Mutating a minibinder against a type II methyltransferase

The target is a type II methyltransferase, or possibly one domain of it: MKKDKPVLHPTTLWDFPKQSYGKTPKGDWKFNGVTPAGVIYNLIVRYTKPGDLVVDPMCGSGTTIDVCKEEGRKVIGYDIAPTRPDIIQNDSRKIPLPDNSVDMVFIDPPYGNNVKYSDHPNCIGKISAEKEEFYQELEKVAKEIHRILKPGKIVGWLIGDHWRKKSGFIPVGFKIYQMLEKYFEPVDVVCVVRRNQRSNTKIWEQRALKHNFFLRGFKYLFIMRKPNLT

The starting binder is an 88-residue miniprotein: MSEEEKKKLTKEIEELAEEIAKGVTNKAVDKFLEKAEKLFDEGGITDKEAVDALDDLAEAMMDYKNGNIIADFLLETLDKFMKAFRKL

A model of the two together, with the target as the first chain:
């Protein structure tokens, strides 16, 4: 018996109350920061057809793989520190695929998340988003995504801003967007609601008010297209 | 806050630190912060090193809950806080 499909959102505000849908769990919902299955679902329904090839170069716990398999898309998931046997070890700054071979890319790069990259030197996930180096290294990833994408196809790039008590607002999303515009044409931008399902205590709200900052309520999903060849 | 209440919260904080060291969970992290904030606010703790260490820990806890850092980073920050806390 199939479970209901995720909602197809017609606006640029996407809110998914459940991590998973359908026949199998999507990713490992017990880990923090797992991409909601509905994000991948909305992208592949809109921008791919069954049988198309989807790539996730930093797939983490494998949400993209699980959604694509259930929805009849071919999929390759890479991660520098694979947690599953169906994930291929790879540093996304060099993706082992031919030019113009992929129908869609999705990427949710972790910032400061070492659990997936702990044994690898120079892992992007270890670089602070306050440093220019972080954006320079992600630009290498963006160039590889551009290379492997077929002309006219899209990458969905999920990323959130940060706030630090010491340095204030870190506009990660704006910096990533400016970098992506060097290689891609904008199709749209979506705000994906963060459900802080494991931070449902008043202590975090009280702390945000005490120190006069906002809890991060959403991530950007940049939907960017590889230009057609001219 | 009475000295008895301070001793109770201190013991609970020590126990939670040991629990977290054995395996980080979001529930244990939330409980730890709740008790530490209560002790510092209601116990009148103003030691700058200890207050700064608590702020650093709370930021790392939020990063962990958001999937931005791994447990090892959180545990390093917890150790730094506990060292400053135990000096009080």
């Amino acid at each position: 018996m199939k479970k209901d499909k995720p909602v197809l959102h017609p606006t640029t505000l996407w809110d998914f109350p459940k991590q998973s849908y359908g026949k199998t769990p999507k990713g490992d919902w017990k880990f923090n920061g797992v991409t909601p299955a509905g994000v991948i679902y909305n992208l592949i329904v809109r921008y791919t057809k069954p049988g198309d090839l989807v790539v996730d170069p930093m797939c983490g716990s494998g949400t993209t793989i699980d959604v694509c398999k259930e929805e009849g898309r071919k999929v390759i998931g890479y991660d520098i520190a694979p947690t599953r046997p169906d994930i291929i070890q790879n540093d996304s700054r060099k993706i082992p695929l031919p030019d113009n071979s992929v129908d869609m890319v999705f990427i949710d790069p972790p910032y400061g998340n070492n659990v997936k990259y702990s044994d690898h030197p120079n892992c992007i996930g270890k670089i602070s988003a306050e440093k220019e180096e972080f954006y320079q290294e992600l630009e290498k990833v963006a160039k590889e995504i551009h290379r492997i994408l077929k002309p006219g196809k899209i990458v969905g790039w999920l990323i959130g801003d940060h706030w630090r008590k010491k340095s204030g607002f870190i506009p990660v999303g704006f910096k990533i967007y400016q970098m992506l515009e060097k290689y891609f044409e904008p199709v749209d931008v979506v705000c994906v609601v963060r459900r802080n399902q494991r931070s449902n205590t008043k202590i975090w709200e009280q702390r945000a008010l005490k120190h006069n900052f906002f809890l991060r309520g959403f991530k950007y999903l940049f939907i960017m297209r590889k230009p057609n060849l001219t | 806050m009475s000295e008895e209440e301070k001793k109770k919260l201190t013991k609970e904080i020590e126990e939670l630190a040991e629990e977290i060291a054995k395996g980080v969970t979001n529930k244990a992290v939330d409980k730890f912060l709740e008790k530490a904030e209560k002790l510092f606010d209601e116990g009148g703790i103003t030691d700058k090193e200890a207050v700064d260490a608590l702020d650093d820990l709370a930021e790392a806890m939020m990063d962990y809950k958001n999937g931005n850092i791994i447990a090892d980073f959180l545990l390093e920050t917890l150790d730094k806080f506990m060292k400053a806390f135990r000096k009080l």

All structures and binding effects here are computed predictions, not measurements.

The first mutant combines D41E, M62S and K65A. Binder D41 in helix 2 forms a salt bridge with target K210, while M62 and K65 in helix 3 rest against target W204. It ranks lower than the start. E41 keeps the bridge and S62 still meets W204, but A65 loses the ring. Shorter side chains probably cover this tryptophan less well.

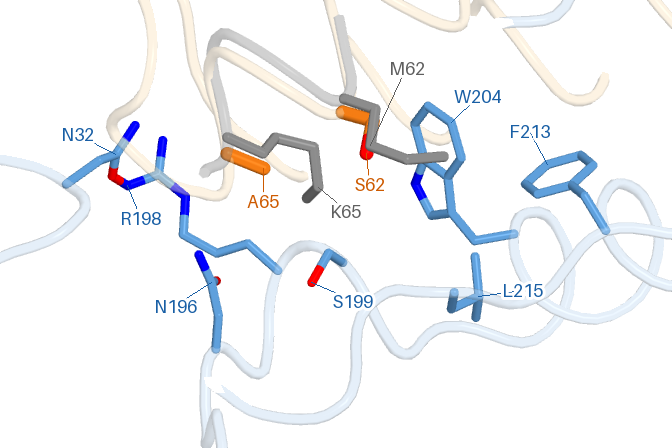
K65A and M62S near target S199, W204 and F213, with old side chains gray, new ones orange and target residues blue. Only one of the repeated predictions is pictured each time, with dashes for its possible hydrogen bonds; a bond that most other predictions lack is treated as absent in the text.

Next come D30E, E37D and D63T. D30 in helix 2 hydrogen-bonds to target W204, E37 meets target I203 and pairs with R207 and K210, and D63 pairs with target R164. Predicted affinity falls sharply, and the binder cannot be placed reliably. Changing the reach of two acids and removing another may disrupt these polar contacts.

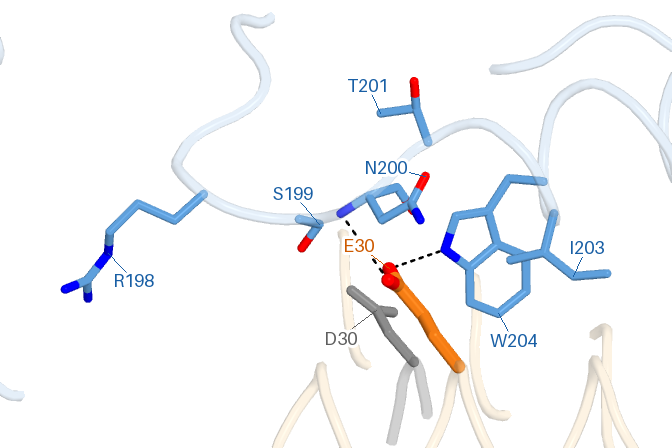
D30E beside target S199, I203 and W204.

E42K changes a helix 2 residue with no steady target contact, and N68D a loop residue that grazes target Y111, N113 and H162. The pair is inferior by the score. D68 gains a salt bridge to target R194 and contact with H162, so the contacts don't explain the loss. K42 stays off the interface, though its positive charge may suit this basic site poorly.

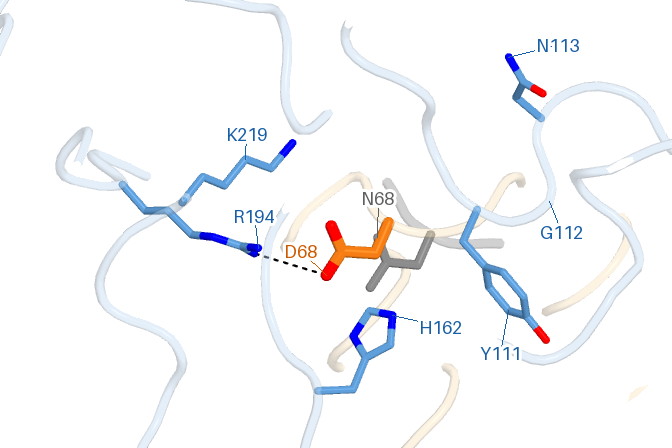
N68D among target Y111, H162 and R194.

D55E, Y64I and G67D follow. D55 in helix 3 bridges target K165 and R207, the Y64 backbone hydrogen-bonds to target N32, and loop residue G67 brushes target N32 and G33. This mutant ranks far lower, with no dependable binding mode. The longer acid may fit badly, or the loop may need glycine's flexibility.

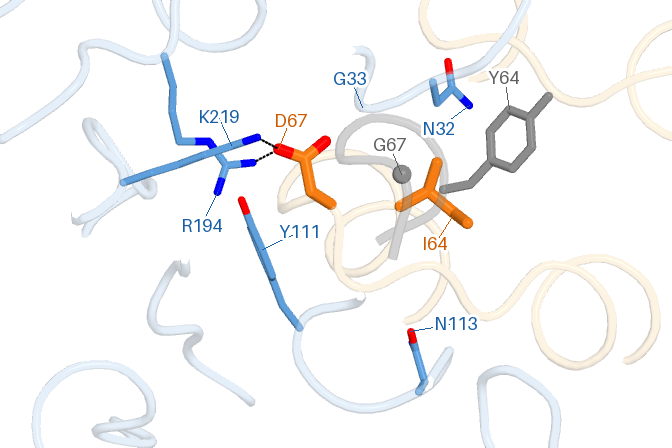
G67D and Y64I near target N32, G33 and Y111.

D55S, A58G and E59G all sit in helix 3. Besides the D55 bridges, they affect A58, which lies against target R207, and E59, which touches target R164 and hydrogen-bonds to the K165 backbone. Predicted affinity falls steeply and the placement becomes uncertain. Acids facing a basic patch are gone, and adjacent glycines probably weaken the helix.

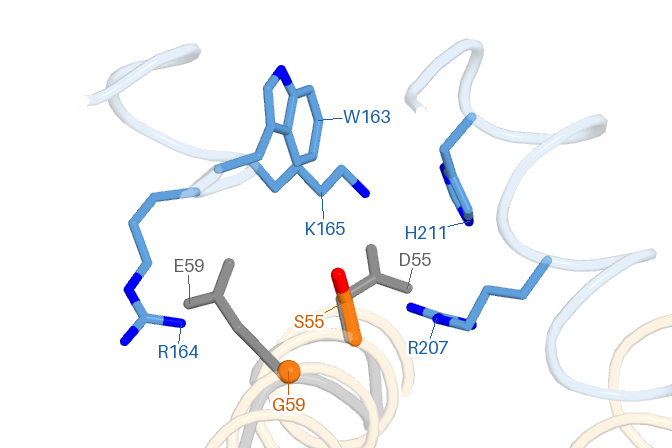
D55S and E59G, overlaid on the earlier design's pose, near target R164, K165 and R207.

Another mutant carries D30G, G67K and F73Y. D30 bonds to target W204, G67 skims target N32 and G33, and F73 in helix 4 lightly touches target N114. It is far inferior by the score, and no convincing complex emerges. Losing the hydrogen bond or crowding the loop could each be responsible.

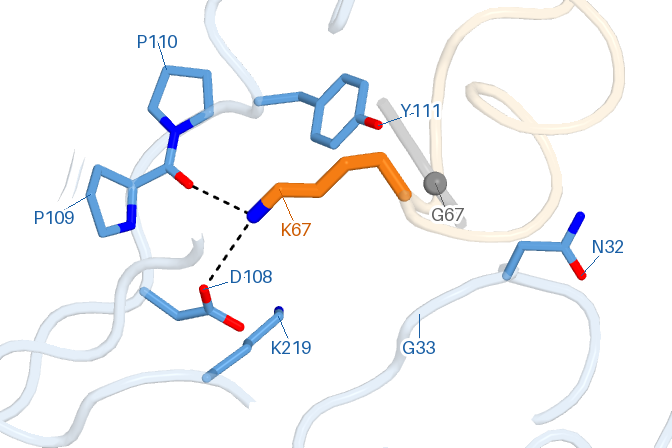
G67K near target N32, G33 and Y111.

D41F, M62K and K65R revisit the acid paired with target K210 and the helix 3 side chains on target W204. The result ranks much lower, without a settled pose. Removing an acid and adding a lysine plausibly works against a positively charged surface, and lysine is a poor substitute for methionine's hydrophobic cover.

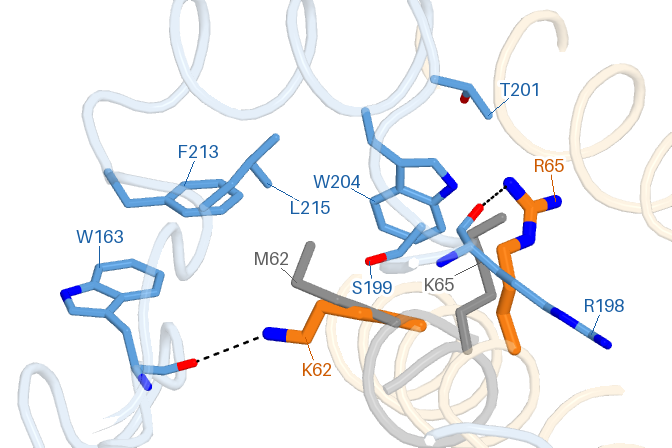
K65R and M62K around target W204, F213 and L215.

Next are E59D, N68D and I70F. E59 contacts target R164 and K165, while loop residues N68 and I70 only graze the target, near Y111 and K116 respectively. Predicted affinity rises, and this becomes the best design so far. D59 keeps the glutamate's contacts, D68 pairs with target R194 and meets Y111, and F70 lies against target K116 and Y117. Binder D52 also reaches target K166, although E37 loses target I203 and K210. Better loop contact is a likely contributor, but N68D also appeared in a lower-ranking mutant, so it cannot take the credit alone.

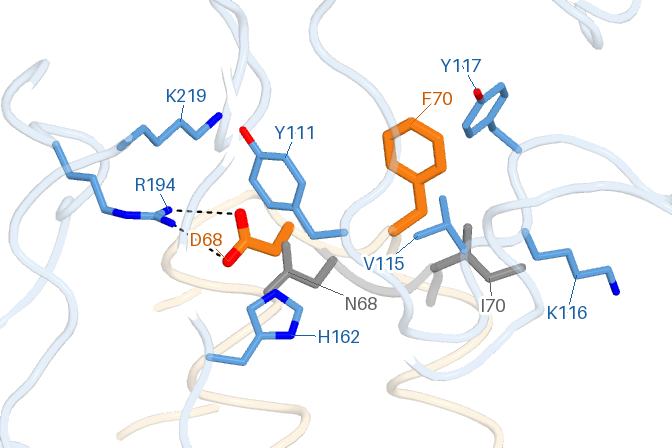
N68D and I70F with target Y111, K116, Y117 and R194.

On this new background come D30W and F73A. D30 touches target I203 and bonds to W204, and F73 now contacts target N113. The mutant ranks lower. W30 retains I203 but loses the hydrogen bond, A73 meets target V115 instead, and binder N26 loses its bond to target N32. A large ring seems not to replace what the small acid provides, though F73A may share the blame.

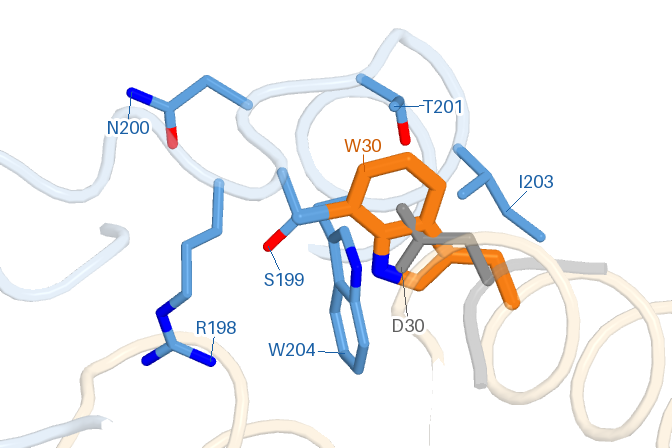
D30W beside target N200, I203 and W204.

D52Q, A58D and D68Q alter the residues touching target K166, R207 and the Y111/R194 pair, respectively. Predicted affinity falls a long way, and the model finds no trustworthy arrangement. Glutamine cannot keep the R194 salt bridge, and position 58 may be too tight for aspartate, even beside an arginine.

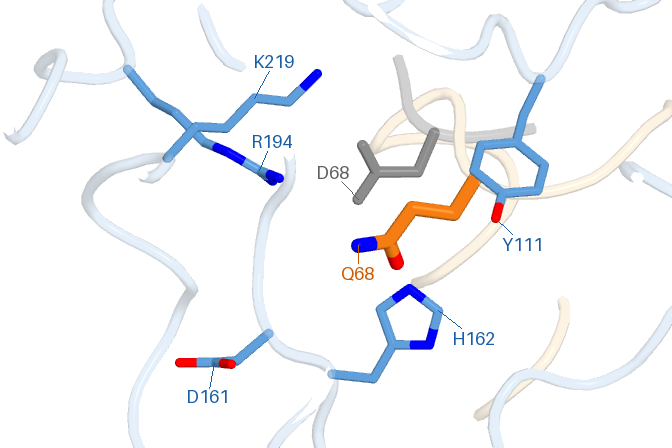
D68Q near target Y111, H162 and R194.

E37W, D63Y and G67L replace the acids paired with target R207 and R164, plus the glycine near target N32. This combination is far inferior by the score and has no reliable pose. Bulky neutral side chains cannot form those salt bridges, which probably accounts for part of the drop.

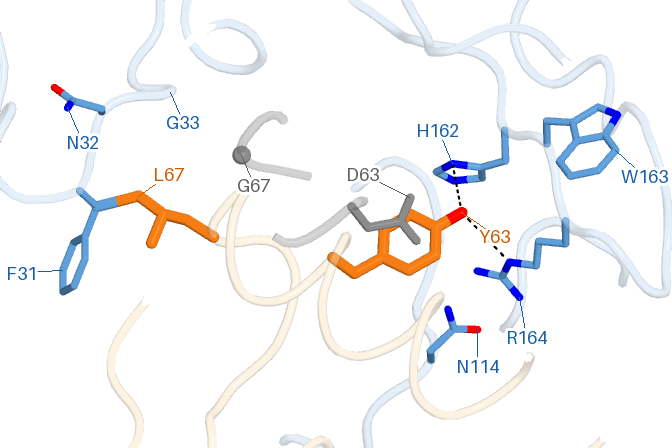
D63Y and G67L near target N32, G33 and R164.

F73L and T77V are both in helix 4, where F73 touches target N113 and T77 has no steady target contact. The mutant ranks higher, and both mutations are carried forward. Neither new side chain holds a steady contact in this model, although binder N66 now leans on target R194. The contacts offer little explanation, and the benefit may lie in the binder's own packing.

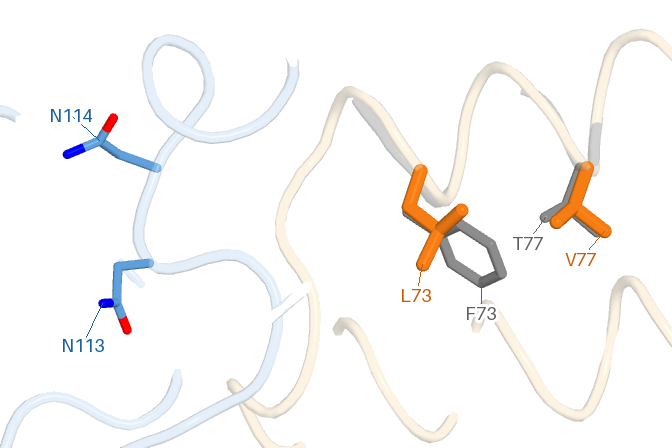
F73L and T77V with target N113 and N114.

A28K and L33M are in helix 2. A28 makes no lasting target contact, while L33 lies against target I203 and W204. Predicted affinity rises again, giving a new best design so far. K28 stays off the interface, and M33 contacts target W204 and R207. Flexible methionine may fit better along the ring and the arginine's stem, but K28 could also help indirectly.

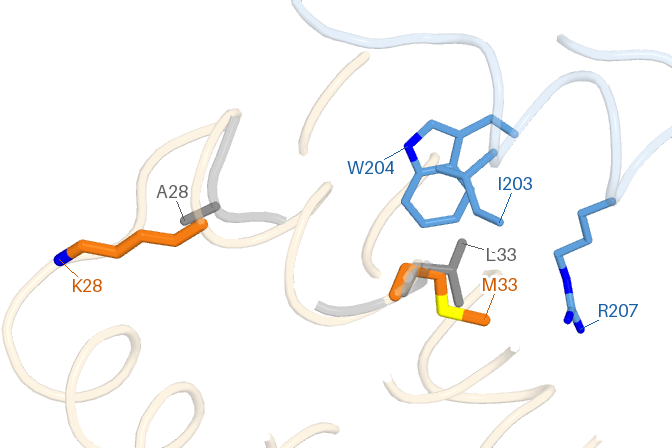
L33M and A28K with target I203, W204 and R207.

D55Y and G67T change the acid bridging target K165 and R207 and the glycine skimming target N32 and G33. The pair ranks far below the best design so far. Y55 touches target K165 and H211 but forms no salt bridge, T67 presses against N32 and G33, and binder N26 loses its bond to N32. The added contacts, including a bridge from binder D72 to target K116, apparently cannot make up for the lost ones.

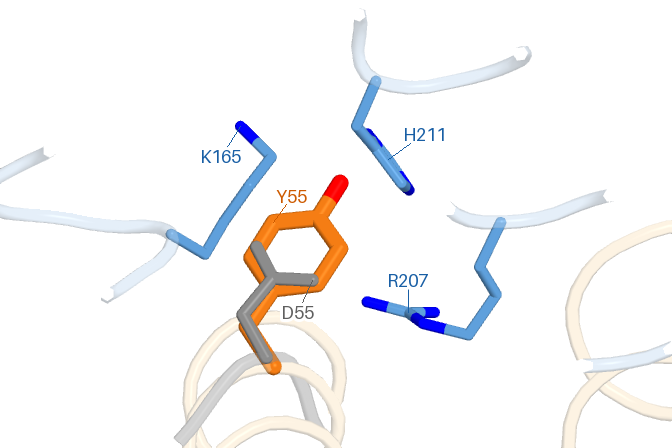
D55Y among target K165, R207 and H211.

N26H and K65L replace a helix 2 residue bonded to target N32 and a lysine that bonds to target S199 and lies along W204. Predicted affinity is essentially unchanged, and neither is kept. H26 preserves the N32 bond and adds one to the target Q197 backbone, while L65 keeps W204 but loses S199. Gains and losses may cancel.

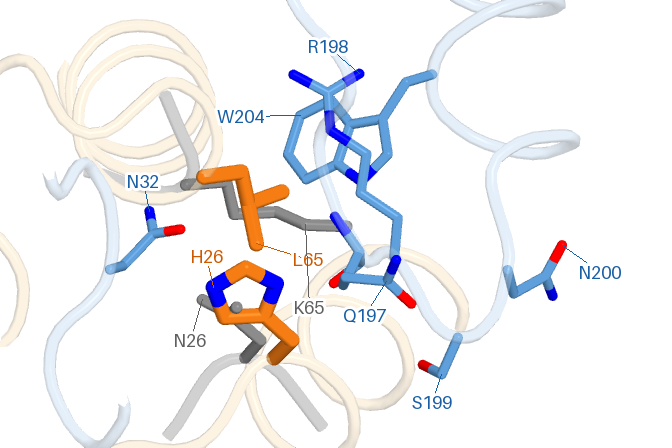
K65L and N26H near target N32, Q197, S199 and W204.

D30E, D55E and D59K affect the aspartates contacting target S199 and W204, K165 and R207, and R164 and K165, respectively. The mutant is far inferior by the score, with its placement unresolved. K59 likely brings like charges together, and the longer acids may overshoot their partners.

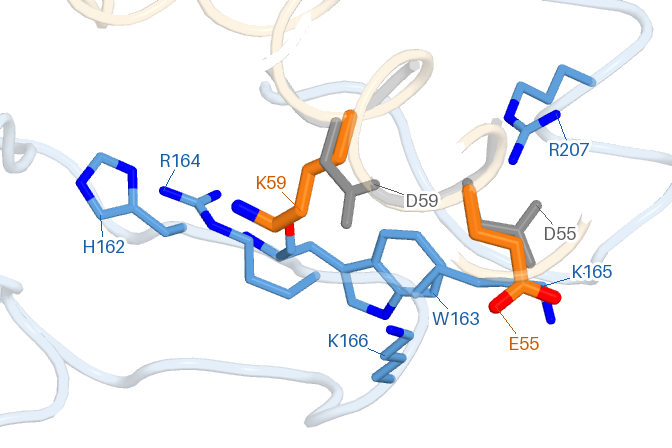
D59K and D55E, overlaid on the earlier design's pose, near target R164, K165 and R207.

The best design overall carries A28K, L33M, E59D, N68D, I70F, F73L and T77V. It ranks far above the start and has a confidently predicted interface.

Its sequence is: MSEEEKKKLTKEIEELAEEIAKGVTNKKVDKFMEKAEKLFDEGGITDKEAVDALDDLADAMMDYKNGDIFADLLLEVLDKFMKAFRKL

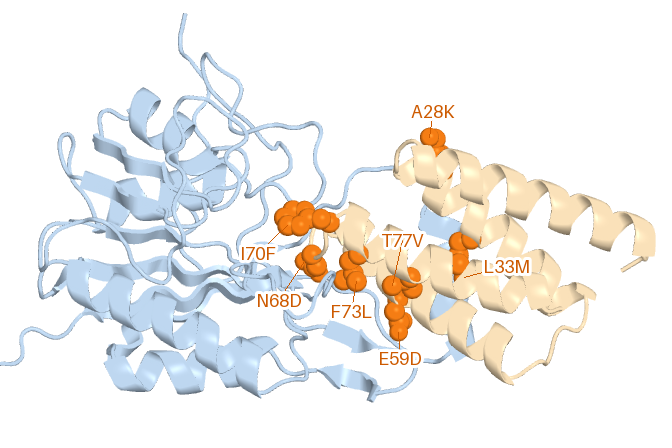
The final complex, with the target pale blue, the binder pale orange and side chains that differ from the start as orange spheres.

The predictions favor a binder that covers target W204 and meets the surrounding positive charges with acids. Binder M33, M61, M62 and the stem of K65 supply the hydrophobic cover, and D30 hydrogen-bonds to target W204 and S199. Among the acids, E37 and D41 face target K210, E37 and D55 face R207, and D55 also pairs with K165. D52 and D56 meet target K166, D59 and D63 meet R164, and D68 pairs with R194. Binder N26 and the Y64 backbone hold target N32, with histidine apparently tolerated at 26.

The predictions also favor keeping A58 and G67 small and retaining aspartate at 30 and 55, where even glutamate appears only in much lower-ranking mutants. They argue against trading interface acids for neutral or basic residues, or shortening the side chains over W204. Since every mutant combines mutations, these preferences are inferred from patterns, and none is established for a single position.